# Editing a nanobody against a fungal glutaminase

A phenylalanine sits on an accessible β-strand of this fungal (Dikarya) glutaminase, offering a binder both an aromatic ring to lean on and a backbone to pair with. Beside it runs an alanine-rich helix. Every structure and outcome here is computed, and no binding has been measured.

The target: MTVSFTVGVLALQGAFAEHLAHLARAAAESTTLQKHNFTFVPVRTVEELSKCDSLVIPGGESTAMSLIAERTQMLEPLRQFAASKPVWGTCAGLIFMASSITNAKPHQHALGGLAVQVARNAFGRQLDSFSCPSDFSAFAPDLKSFNTVFIRAPVVSAVETSKGQWKEVGPELDHKANLEAAVVVDAKCTNDAPVEILHELENGLVVAVRQGKHLGTSFHPELANDASFHAWFLEEFVVNHYAQ

The starting nanobody: QVQLVESGGGLVQAGGSLRLSCAVSGRLFDDVLYGWFRQAPGKEREFVATIVRRFDFTLYADSVKGRFTISRDTAKNMVFLQMNSLKIEDTALYYCAVLDLSTIIVTKGRIIYDYWGQGTQVTVSS

Numbering runs sequentially along each chain, not by an antibody scheme. The binder's CDR3 pairs with the backbone of target residues H36, F38 and that phenylalanine, F40, while CDR2 covers the helix around A21 and H22. Each variant is compared with the baseline, the best design so far.

## V106→L and K108→R

What do larger side chains do along the paired strand? With V106→L and K108→R, the variant scores below the baseline. In CDR3, L106 keeps valine's contacts with target A24, A27 and F40 and adds A28. R108 hydrogen-bonds to target T2, which lysine only rested against. However, binder I111 loses target A24, perhaps displaced by the leucine.

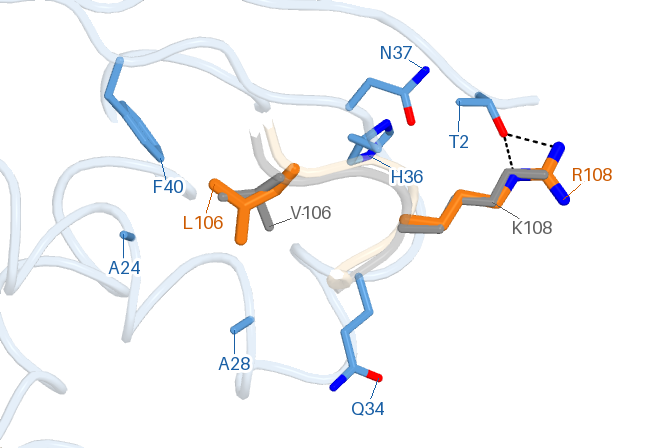
V106→L and K108→R near target A24, F40 and T2, with old side chains gray, new ones orange and target residues blue. In every panel, a dashed line is a polar contact in that particular model; the description keeps to bonds found in a majority of the models.

## F57→Y and G109→N

Do extra polar groups help? F57→Y with G109→N scores below the baseline. The CDR2 ring stays against target E18, H22, E222 and L223, adding hydrogen bonds to H22 and the E222 backbone. In CDR3, where glycine only grazed the target, N109 bonds to the backbone of A27 and S30. Binder K108 loses target T2. The new bonds may not repay the cost of taking polar groups out of water.

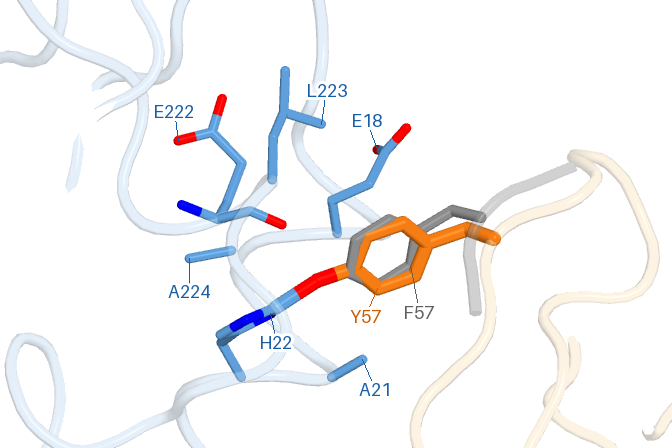
F57→Y beside target E18, H22, E222 and L223.

## L101→M and S102→G

What about a more flexible CDR3? L101→M with S102→G scores about level with the baseline, which stays. Methionine keeps target A17 and trades L20 for A21, while position 102 remains marginal. Binder R54 gains a salt bridge to target E18 as binder D31 loses its bridge to R44, so gains and losses may cancel.

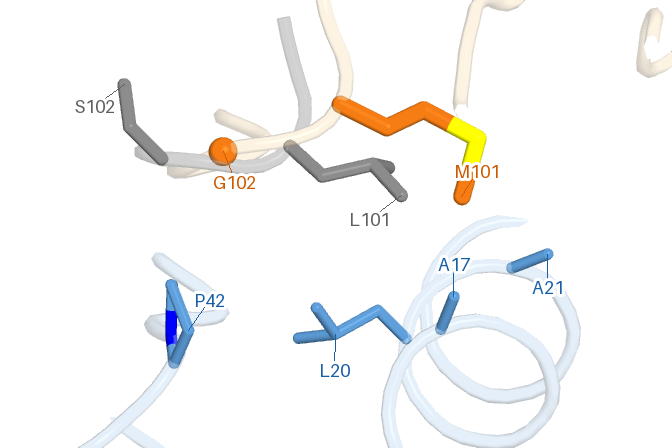
L101→M and S102→G with target A17, L20, A21 and P42.

## T103→V and V106→L

Does a greasier CDR3 suit the strand? The variant carrying T103→V and V106→L scores below the baseline. Valine lies against target V41 as threonine did, and L106 again adds A28. The contacts show no obvious penalty, but both leucine variants have fallen short, suggesting that valine fits better between helix and strand.

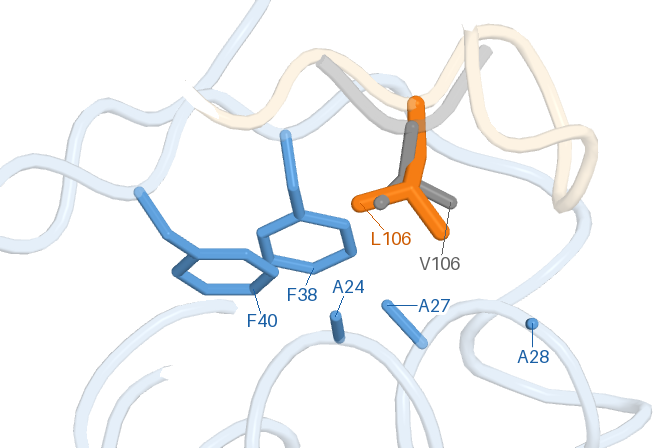
V106→L among target A24, A27, A28 and F40.

## R54→L and G109→S

How much do two peripheral positions matter? R54→L with G109→S leaves the score essentially unchanged, and neither is kept. In CDR2, arginine only brushed target F16, and leucine finds no lasting partner. S109 settles against target A28. Nearby, binder T107 gains a hydrogen bond to target N37 while K108 loses its backbone pairing with H36, apparently an even trade.

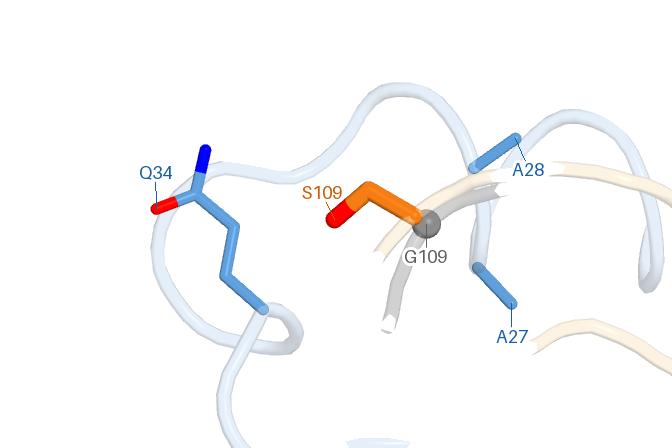
G109→S near target A27, A28 and Q34.

## G109→Y and I111→V

Can CDR3 take a ring here? Combining G109→Y and I111→V scores far below the baseline. The complex cannot be modelled with confidence, so the new contacts are unknown. Tyrosine may crowd the spot beside target A27 and Q34, or valine may weaken the cover isoleucine gave A24 and A28.

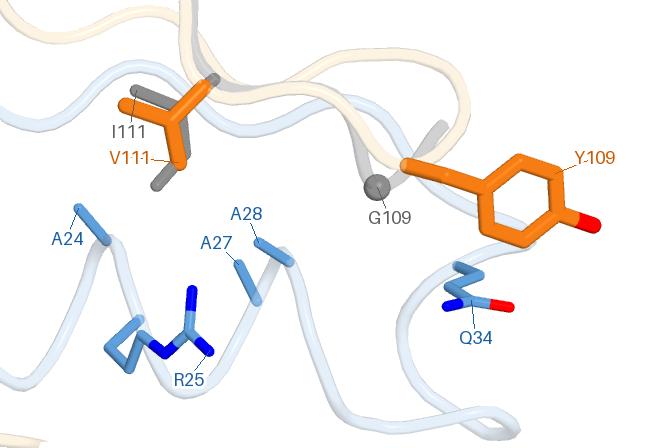
I111→V and G109→Y with target A24, A27, A28 and Q34.

## V52→S and G109→P

What happens with a polar CDR2 residue and a stiffer CDR3? V52→S and G109→P together score far below the baseline, and no reliable binding arrangement emerges. Serine removes a hydrophobic partner for target A17, and proline restricts a backbone that glycine left free. Either could be responsible.

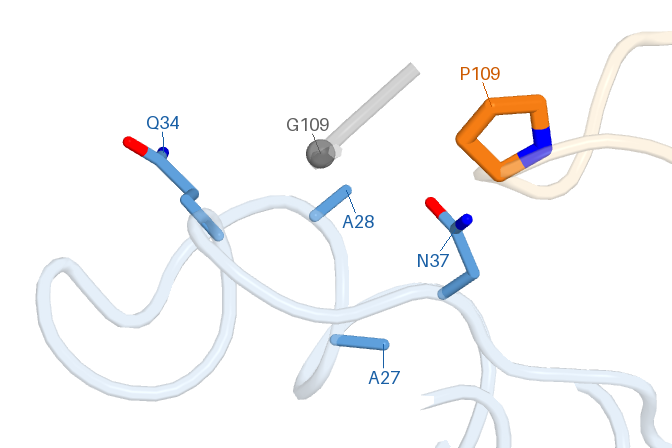
G109→P near target A27, A28 and Q34, with the variant laid onto the earlier design's pose.

## L101→F and I111→T

How does the helix respond to different CDR3 partners? With L101→F and I111→T, the design scores below the baseline. Phenylalanine reaches only leucine's partners, target A17 and L20, while threonine scarcely reaches A24 and A28. Binder L33 and V52 also leave the helix. Its alanines offer small nonpolar surfaces, which probably need close hydrophobic cover.

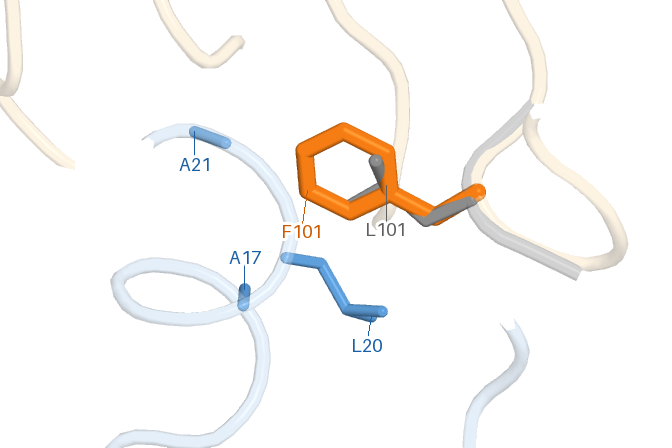
L101→F beside target A17, L20 and A21.

## T107→I and K108→R

What can change at the far end of the strand pairing? T107→I with K108→R scores above the baseline, and both edits are carried forward. Isoleucine rests on target N37, which threonine hardly reached. R108 hydrogen-bonds to target T2 and keeps its backbone bonds to H36 and N37. Isoleucine's β-branching suits an extended strand and may help. Arginine also appeared in a lower-scoring variant, so it does not guarantee a gain.

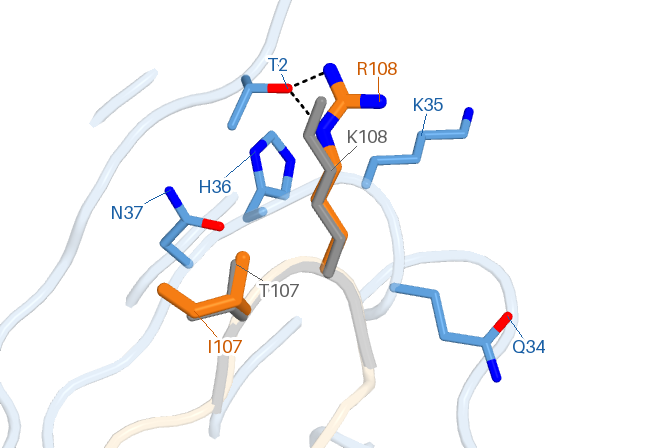
K108→R and T107→I with target T2, H36 and N37.

## T103→Y and Y113→G

Can CDR3 gain a ring in one place and give one up in another? T103→Y with Y113→G scores far below the new baseline. Y103 adds target T39 to V41, while G113 abandons a faint contact with R25. Binder L33, F47 and F57 each lose a helix contact. Y113 may support the binder's shape more than its small footprint suggests.

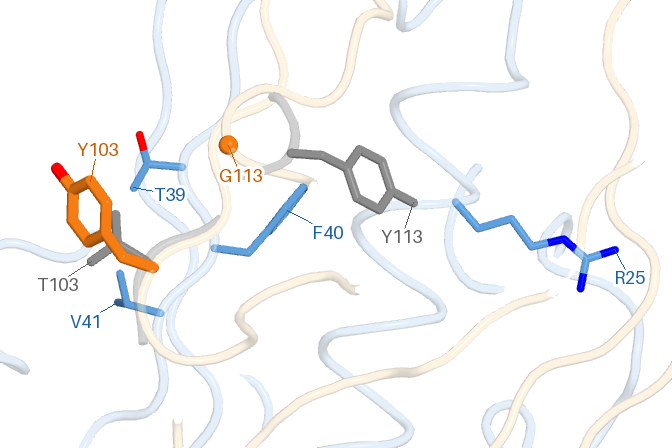
T103→Y and Y113→G with target R25, T39 and V41.

## I104→L and Y113→F

Are conservative CDR3 edits interchangeable? The I104→L and Y113→F variant scores far below the baseline. Leucine keeps isoleucine's contacts with target L20, A24 and F40, including the backbone pairing, while F113 loses touch with R25. Elsewhere, binder D31, L33 and F57 lose contacts. The local changes hardly explain so large a drop, though both replacements of Y113 now accompany one.

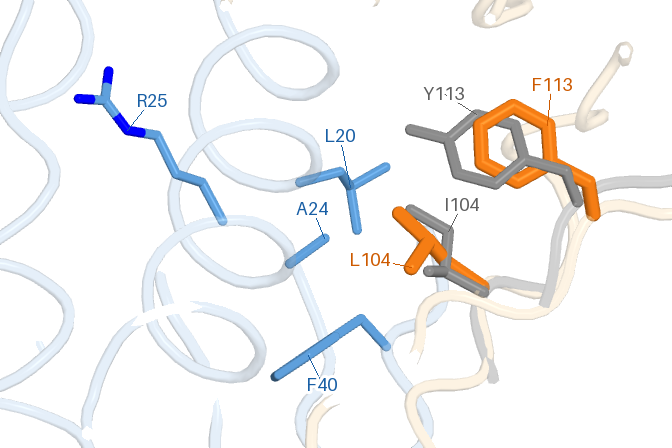
I104→L and Y113→F with target L20, A24, R25 and F40.

## V106→H and G109→A

Does a polar ring fit between helix and strand? V106→H with G109→A scores far below the baseline, leaving no trustworthy model of the complex. Histidine may be too bulky and polar for valine's place against target A27 and F40. Alanine could also disturb CDR3, although the similarly small serine was tolerated at 109.

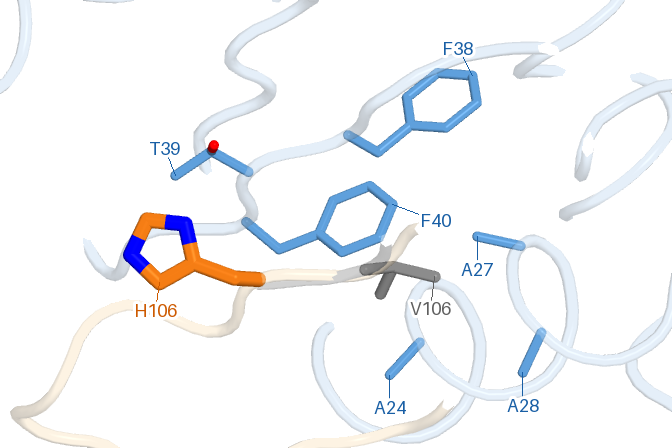
V106→H among target A24, A27, F38 and F40.

## D31→Q and I104→M

Does the CDR1 salt bridge matter? D31→Q with I104→M scores on a par with the baseline and is not kept. Glutamine gives up the bridge to target R44 and leans on F16. In CDR3, methionine keeps target L20, A24 and the backbone bond to F40, but loses its packing against that residue. The salt bridge appears dispensable.

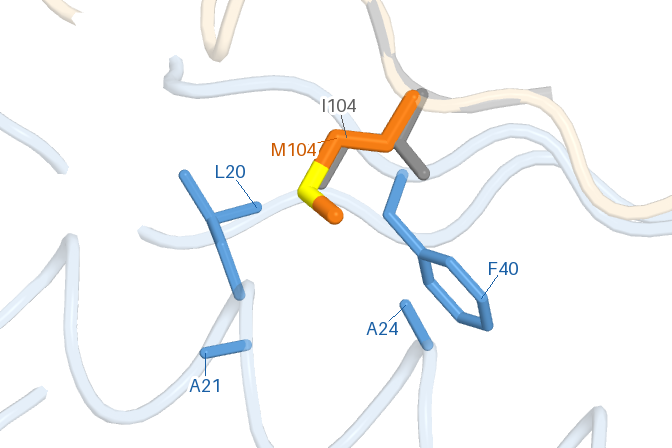
I104→M beside target L20, A24 and F40.

## V52→L and T103→E

What does longer reach do in CDR2 and CDR3? V52→L with T103→E scores above the baseline, and both edits are kept. Valine had nearly lost target A17, whereas leucine lies against A17 and E18. Glutamate spans target T39 and V41 without a salt bridge, presumably using its carbon chain and leaving its charge in water. Tyrosine reached the same pair in a far weaker-scoring variant, so that reach alone is insufficient, and neither edit can take sole credit.

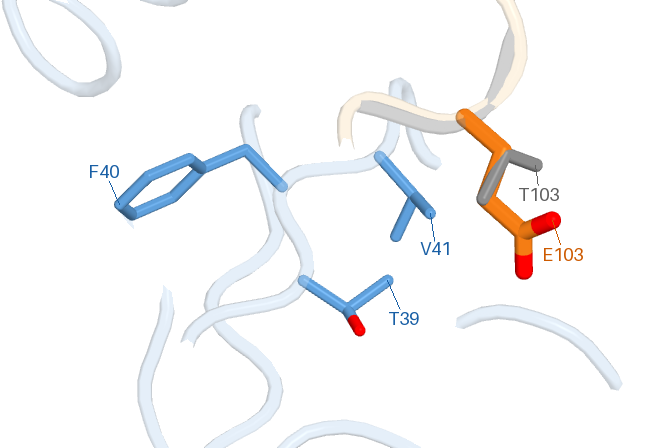
T103→E over target T39, F40 and V41.

## The resulting design

The best design overall carries V52→L, T103→E, T107→I and K108→R. It scores far above the start, with a confidently predicted interface.

Its sequence: QVQLVESGGGLVQAGGSLRLSCAVSGRLFDDVLYGWFRQAPGKEREFVATILRRFDFTLYADSVKGRFTISRDTAKNMVFLQMNSLKIEDTALYYCAVLDLSEIIVIRGRIIYDYWGQGTQVTVSS

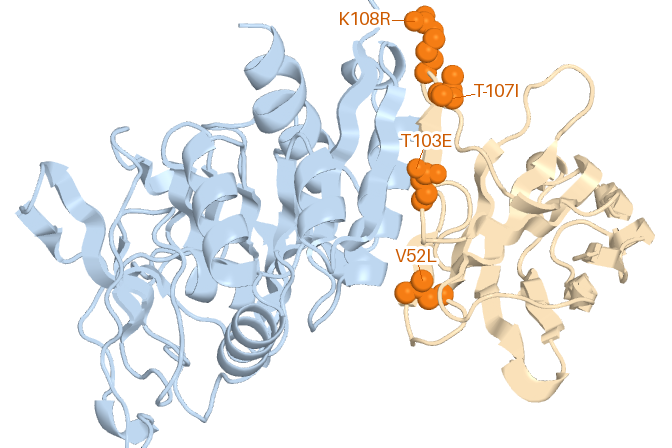
The final complex, with the target pale blue, the binder pale orange and side chains that differ from the start as orange spheres.

## What this target wants

The predictions favor a CDR3 whose residues 104, 106 and 108 pair with the backbone of target F40, F38 and H36. Isoleucine at 104 and valine at 106 fill the space between strand and helix. Along the strand, the favored combination is glutamate at 103, isoleucine at 107 and arginine at 108.

The target helix favors hydrophobic cover from binder L33, L52, F57, L59, L101 and I111, while framework Y60 and K65 hydrogen-bond to target N225.

Because edits came in pairs, the cautions are inferences. The predictions favor avoiding larger residues at binder position 106, smaller ones at 111, and replacements of Y113. They also favor leaving G109 alone: serine was tolerated, but every other replacement accompanied a drop. Added contacts or hydrogen bonds do not by themselves improve predicted binding.